The target was the RteC protein from Prevotellaceae, possibly a single domain of it.

Target sequence: MSNKRDLKRTINYICSDLFAECIAASLYSGEPDQENVKALLASILNIHTNYICRISHPEPGVEKKLYFKNLIKNFNKDVSEVIDQINAMQ

Starting nanobody (VHH), numbered sequentially along the chain: QVQLQESGGGLVQAGGSLRLSCAASGNISGILLMGWYRQAPGKEREFVAGIVGSLELYADSVKGRFTISRDNAKNTVYLQMNSLKPEDTAVYYCAALEDDDMDFYWGQGTQVTVSS

Here is the predicted structure of the unmutated complex.
Amino acid sequence: MSNKRDLKRTINYICSDLFAECIAASLYSGEPDQENVKALLASILNIHTNYICRISHPEPGVEKKLYFKNLIKNFNKDVSEVIDQINAMQ
Amino acid sequence: QVQLQESGGGLVQAGGSLRLSCAASGNISGILLMGWYRQAPGKEREFVAGIVGSLELYADSVKGRFTISRDNAKNTVYLQMNSLKPEDTAVYYCAALEDDDMDFYWGQGTQVTVSS
Repeated sequence: MSNKRDLKRTINYICSDLFAECIAASLYSGEPDQENVKALLASILNIHTNYICRISHPEPGVEKKLYFKNLIKNFNKDVSEVIDQINAMQ
Repeated sequence: QVQLQESGGGLVQAGGSLRLSCAASGNISGILLMGWYRQAPGKEREFVAGIVGSLELYADSVKGRFTISRDNAKNTVYLQMNSLKPEDTAVYYCAALEDDDMDFYWGQGTQVTVSS
């Protein structure tokens, strides 16, 4: 993982997995809160777009290595929060 | 490849309504989501509404005011925007999301301006 294209592909893959896991978790729960499921799916779509855009258009004036290090850290934090919410549905 | 063409944007007073349309053409068989994102000046593009299979998804900020719908015969999605607020002012982009690699196809955008 050493360039923008590989990072975008990784983010796409992770977001696809989160999307599928959210749907799967809602099916296992028996009586899922439909509005909560929809809200979580919408959050995943927002996370996906935000990080793809930040990779494509890095902020000027920030050292690139630090910028992408923080981007990956923040993405992992957002993913962890989504995973916690998916797990809470069960 | 997928091409997306938006229409229906414009200027409207707060409380008013607009209806956006997005026609999709090309190879649409692998599309997971058809929907709408928006971007206000100086802000990041954000999800507004989308259709995945039979699911209609909405951002919290538009829930109850916007309605997404689809005409499968025309490969067209619509966004009915009611009770518009000045904070809804943005360029609205039609989006198609591939299920294989989660790549976006974007329209060129249509401006929506809500005056107070």

All structures and binding outcomes described here were computed, and none was measured.

## Round 1: Position 99

Versus the starting nanobody, the CDR3 mutation D99R was predicted to bind far worse. Asp99 had made no steady contact with the target, yet with arginine in its place the complex could not be modelled reliably. The mutation reversed a charge and lengthened the side chain, but no direct contact accounted for the loss. The starting sequence remained the working design.

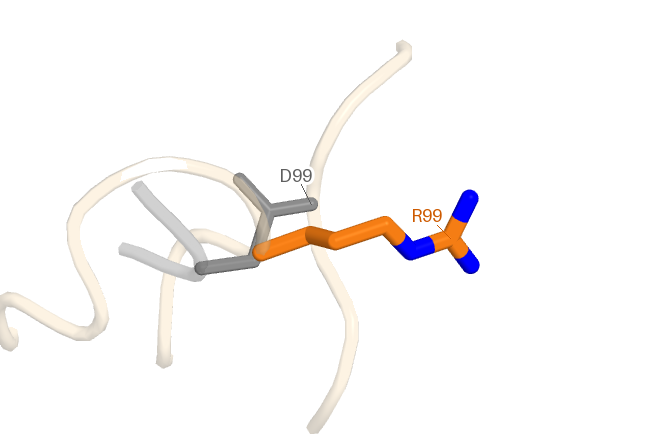
D99R, with no target residue near enough to draw; in all close-ups the old side chain is gray, the new one orange and target residues blue. Throughout, dashed lines are the polar contacts of just the one model drawn; the text follows the consensus of the predictions, so the two can differ.

## Round 2: Positions 33 and 57

The binder with L33V in CDR1 and L57Q in CDR2 was expected to bind much less avidly than the working design. Leu33 had rested against the target's Leu45, and Leu57 against its Lys38 and Leu41. The variant had no dependable placement on the target. A shorter valine and a polar glutamine could each have weakened this largely hydrophobic contact, but their effects could not be separated. Both were discarded.

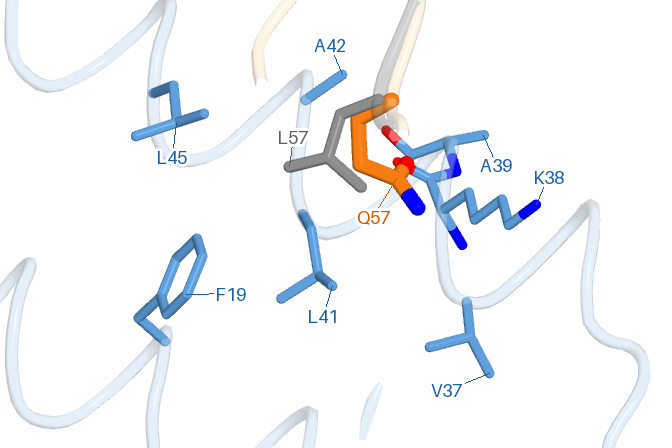
L57Q, laid onto the earlier design's pose, with target residues including Lys38, Leu41 and Leu45.

## Round 3: Positions 55 and 57

With L55G and L57D, both in CDR2, predicted binding fell steeply. Leu55 had only grazed the target's Leu41, whereas Leu57 had lain against both Leu41 and Lys38. How the variant would dock was uncertain. Placing a carboxylate against leucine is generally costly, even with a lysine nearby, though glycine might also have loosened the loop. Neither mutation was kept.

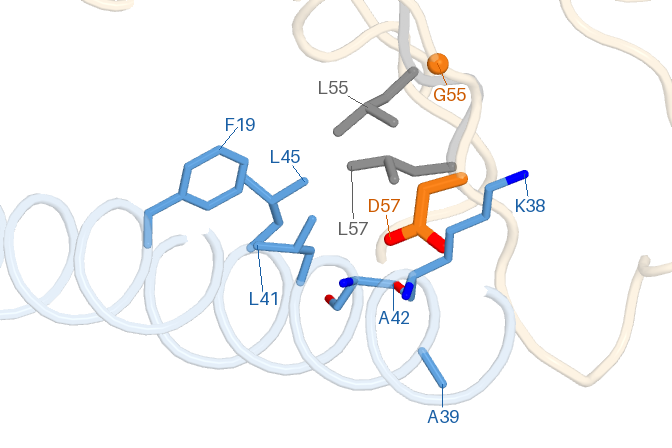
L57D and L55G, laid onto the earlier design's pose, with target residues including Lys38, Leu41 and Ala42.

## Round 4: Position 56

E56W in CDR2 left computed binding about level with the working design. Glutamate and tryptophan alike only brushed the target's Lys38, so the large ring found no new surface to cover. Elsewhere, the binder's Tyr37 lost its hydrogen bond to the target's Thr49 at no evident net cost. Glu56 was retained.

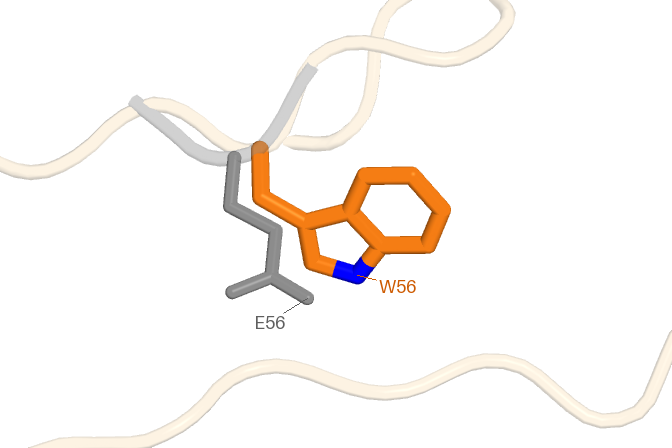
E56W, with no target residue close enough to be drawn.

## Round 5: Position 101

Versus the working design, D101G in CDR3 was predicted to bind worse. Asp101 had formed a backbone hydrogen bond with the target's Asn12, and the glycine variant gave no trustworthy arrangement. Backbone bonds depend on the shape of a loop, so glycine's extra freedom may have made this one harder to hold. Asp101 stayed.

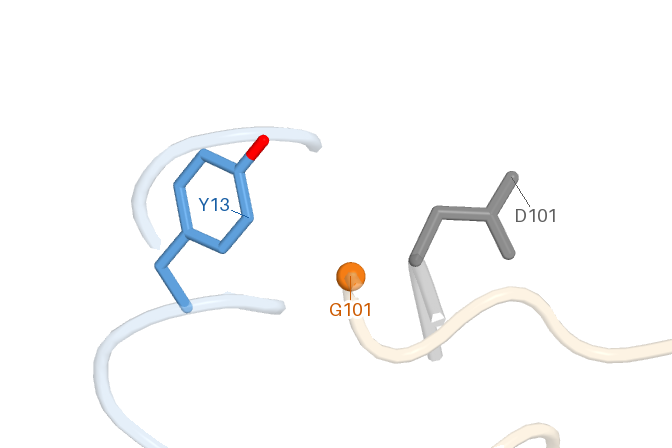
D101G, shown with the target's Tyr13.

## Round 6: Position 97

The binder carrying L97N in CDR3 was expected to bind less avidly than the working design. Leu97 had made only marginal contact with the target's Leu45 and His48, but with asparagine the docking became uncertain. The leucine may have supported the loop or sheltered neighbouring contacts in a way that a small polar amide could not. The mutation was dropped.

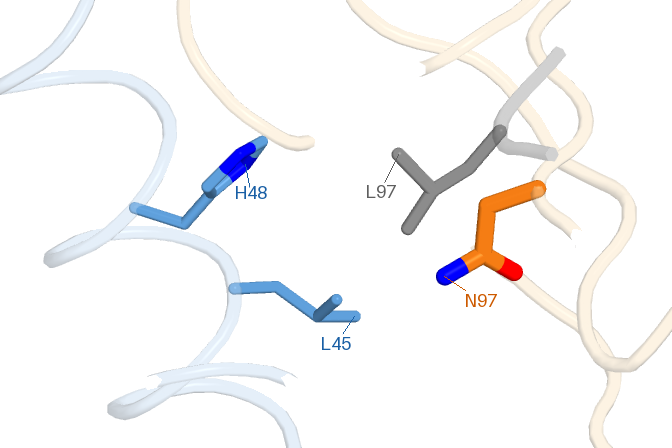
L97N, shown with the target's Leu45 and His48.

## Round 7: Position 104

With F104M in CDR3, predicted binding rose sharply. Phe104 had pressed against the target's His48 and Thr49, while methionine kept close contact with His48 alone. Since the gain came with less contact, the contacts themselves did not explain it. Possibly a slender, flexible side chain let the loop settle better than a rigid ring had. This variant became the working design.

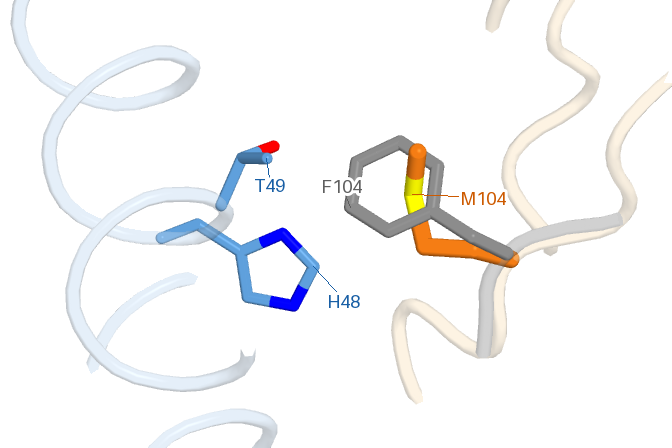
F104M, shown with the target's His48 and Thr49.

## Round 8: Positions 100 and 102

D100Q and M102Y, both in CDR3, brought computed binding down relative to the new working design. Asp100 had formed a backbone hydrogen bond with the target's Ser16, whereas glutamine made no lasting contact. Tyr102 covered the target's Asn12, Cys15, Ser16 and His48, as methionine had, but lacked the backbone hydrogen bond to His48. The binder's Met104 also lost its close fit with His48. Together these losses suggested a less well seated loop, though either mutation could have been responsible. The pair was rejected.

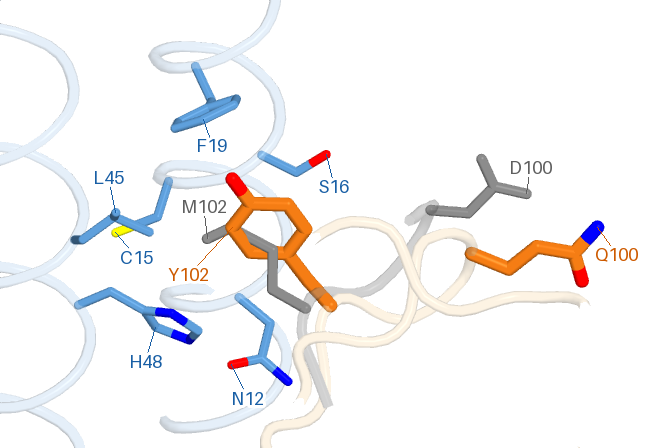
M102Y and D100Q, with target residues including Asn12, Cys15, Ser16 and His48.

## Round 9: Positions 102 and 103

Versus the working design, the CDR3 pair M102F and D103E was predicted to bind better. Phe102 preserved methionine's contacts with the target's Asn12, Cys15, Ser16 and His48, including the backbone hydrogen bond to His48, and also reached the target's Phe19. Glu103 hydrogen-bonded to Asn12 as aspartate had, while the binder's Met104 eased away from His48.

Added contact between aromatic rings, with the backbone bond intact, was a plausible source of the gain, although neither mutation was tested alone. Both joined F104M in the working design.

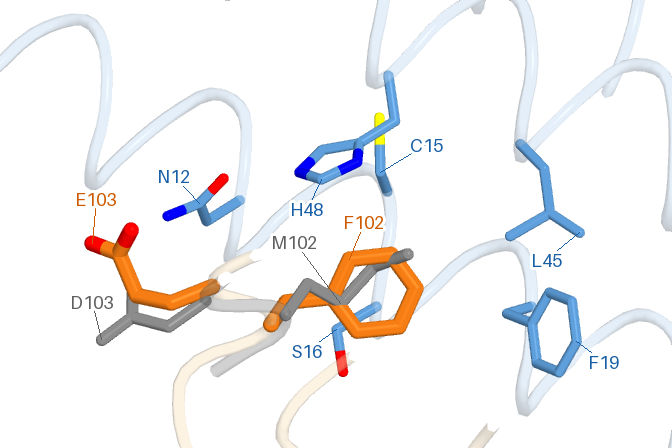
M102F and D103E, with target residues including Asn12, Phe19 and His48.

## Round 10: Position 58

The binder with Y58V in CDR2 was expected to bind about as avidly as the working design. Tyr58 had only skimmed the target's Ala42, and valine made no steady contact. The ring therefore seemed to contribute little to recognition. With nothing gained, Tyr58 was kept.

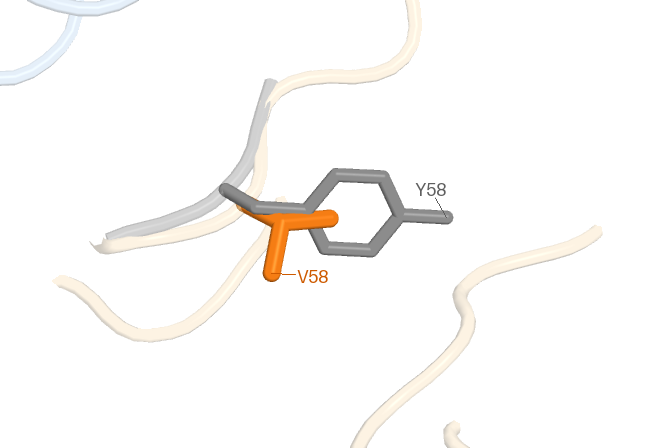
Y58V, with no target residue within drawing range.

## Round 11: Positions 52 and 56

With V52L and E56W in CDR2, predicted binding stayed roughly where it was. Leu52 lay against the target's Phe19 just as valine had, and Trp56, like the glutamate it replaced, scarcely reached the target's Lys38. The binder's Leu33 lost its close contact with the target's Leu45. The extra bulk brought no new partners, and neither mutation was carried forward.

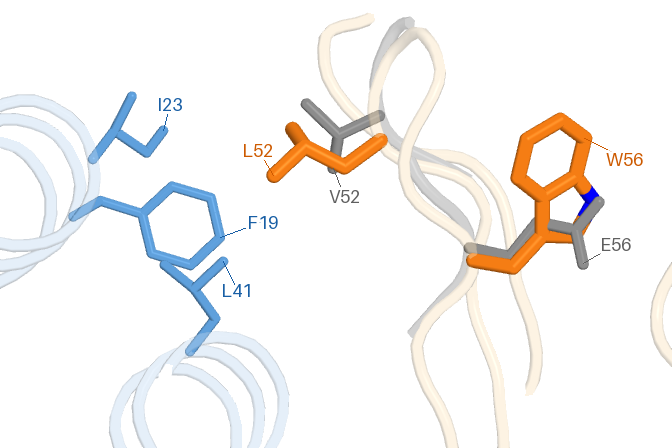
V52L and E56W, shown with the target's Phe19, Ile23 and Leu41.

## Round 12: Positions 57 and 99

L57I in CDR2 with D99R in CDR3 left computed binding essentially flat. Isoleucine kept leucine's contact with the target's Leu41 and traded Lys38 for Ala42. Unlike the earlier glutamine and aspartate, it preserved the hydrophobic character of the position.

Arg99 only grazed the target's Ser16, as Asp99 did in this working design. The heavy predicted penalty of round 1 did not recur, so it apparently depended on the surrounding sequence, which now differed at positions 57, 102, 103 and 104. The working design was unchanged.

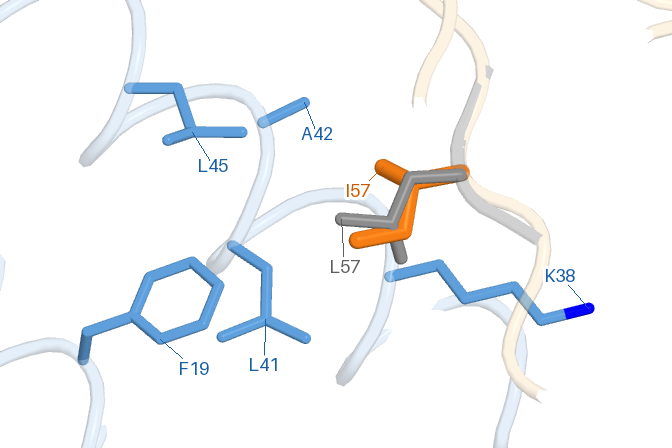
L57I, with target residues including Lys38, Leu41 and Ala42.

## Round 13: Position 103

Versus the working design, E103Q in CDR3 was predicted to bind about equally well. Glu103 had hydrogen-bonded to the target's Asn12, whereas glutamine made only glancing contact. The binder's Asp101 lost its backbone hydrogen bond to Asn12 as well. These bonds thus appeared dispensable here, perhaps because exposed polar groups can be satisfied by water instead. Glu103 remained.

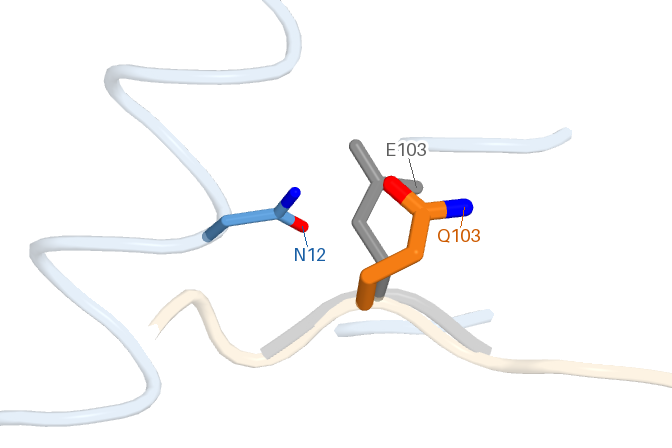
E103Q, shown with the target's Asn12.

## Round 14: Position 58

The binder bearing Y58P in CDR2 was expected to bind about as avidly as the working design. Proline gave up tyrosine's faint contact with the target's Ala42, while the binder's Glu56 gained a backbone hydrogen bond with the target's Lys38. Proline may have adjusted the local backbone, but without net benefit, and it was not adopted.

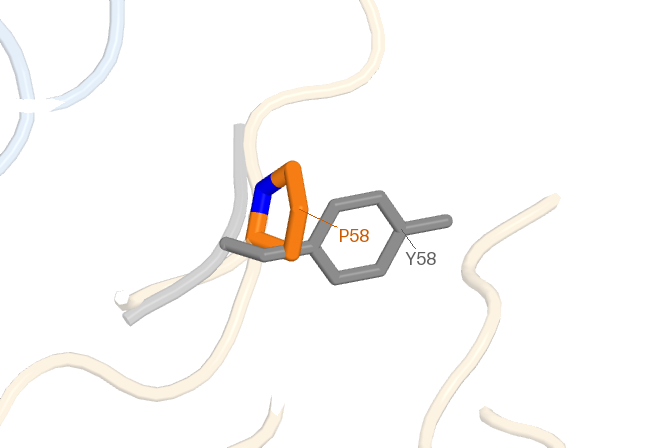
Y58P, with no target residue near enough to show.

## Round 15: Positions 97 and 104

With L97Y and M104T in CDR3, predicted binding went down. Where Leu97 had just brushed the target's Leu45 and His48, tyrosine pressed against both and hydrogen-bonded to its Thr49. Met104 had lightly touched His48 and Thr49, and threonine kept only the light contact with His48.

Other contacts along the loop shifted too. The binder's Asp100 gained a backbone hydrogen bond with Ser16, its Asp101 met Tyr13, and its Phe102 met Leu45. However, the backbone hydrogen bonds from Asp101 to Asn12 and from Phe102 to His48 disappeared. The new contacts may have come at the expense of the loop's overall fit, though neither mutation could be singled out. Both were discarded.

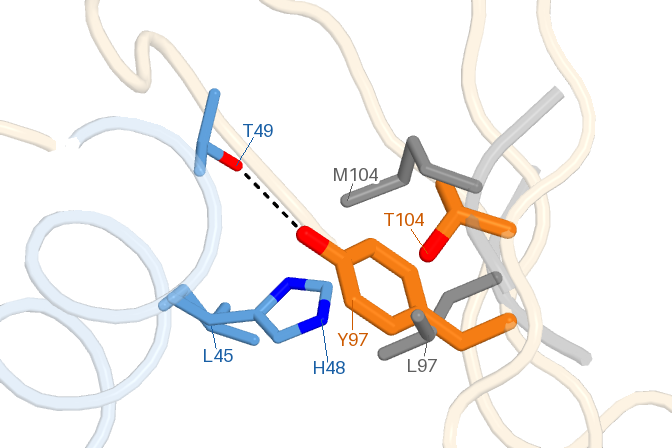
L97Y and M104T, shown with the target's Leu45, His48 and Thr49.

## Round 16: Position 99

D99N in CDR3 left computed binding close to that of the working design. Aspartate and asparagine both sat at the fringe of the interface, in slight contact with the target's Ser16. As in round 12, the negative charge seemed unnecessary in this version of the loop. Asp99 was retained.

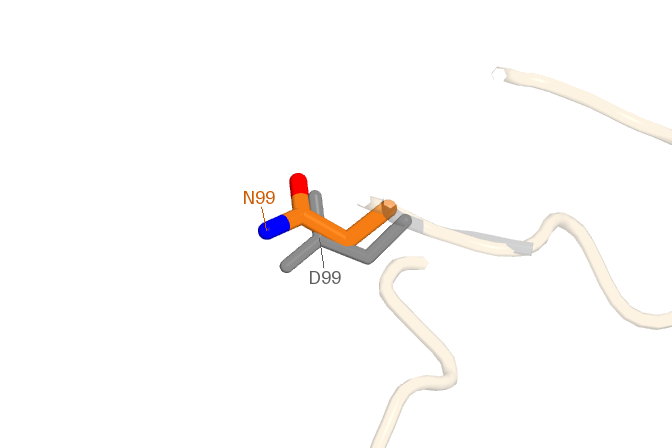
D99N, with no target residue close enough to appear.

## The final design

The best design was that of round 9, carrying M102F, D103E and F104M. It was predicted to bind far better than the starting nanobody, and its interface was modelled with confidence.

Final sequence: QVQLQESGGGLVQAGGSLRLSCAASGNISGILLMGWYRQAPGKEREFVAGIVGSLELYADSVKGRFTISRDNAKNTVYLQMNSLKPEDTAVYYCAALEDDDFEMYWGQGTQVTVSS

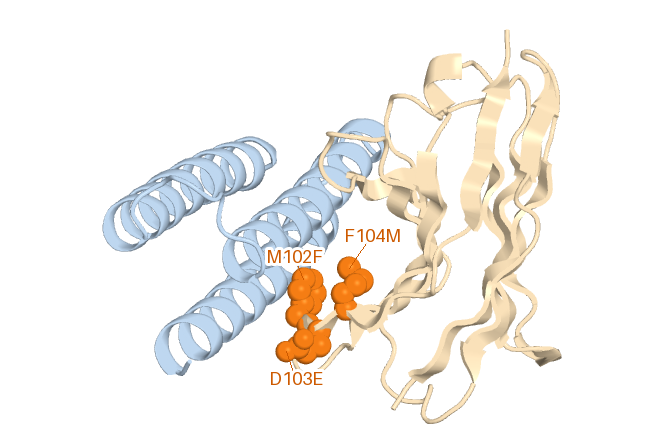
The whole final complex, with the target pale blue, the binder pale orange and the side chains that differ from the start as orange spheres.

## What the predictions favor

The predictions favored a binder that covered the target's helical surface with well-fitted hydrophobic side chains. In CDR3, Phe102 spanned the target's Asn12, Cys15, Ser16, Phe19 and His48. Its backbone hydrogen bond to His48 appeared worth preserving, since two variants lacking it were predicted to bind worse. Methionine at position 104, in place of phenylalanine, gave the clearest predicted gain despite little final contact.

The binder's Leu32 and Val52 also met Phe19, Leu33 met Leu45, and Leu57 met Lys38 and Leu41. Aliphatic side chains suited this area, with leucine tolerated at 52 and isoleucine at 57. The framework, never mutated, supplied the rest: Phe47 against the target's Ala42, Leu45 and Asn46, Tyr37 and Trp106 against Thr49, and salt bridges from Glu44 to Arg54 and from Lys63 to Glu35.

The models disfavored glycine at binder position 101 and asparagine at 97. With less certainty, because each came with a second mutation, they also disfavored polar or charged residues at 57, valine at 33, glycine at 55, glutamine at 100, tyrosine at 97 or 102, and threonine at 104. Positions 56, 58 and 103 tolerated change, as did 99 in the later designs. Overall, the predictions favored a well-seated CDR3 and intact hydrophobic contacts over added bulk or additional hydrogen bonds.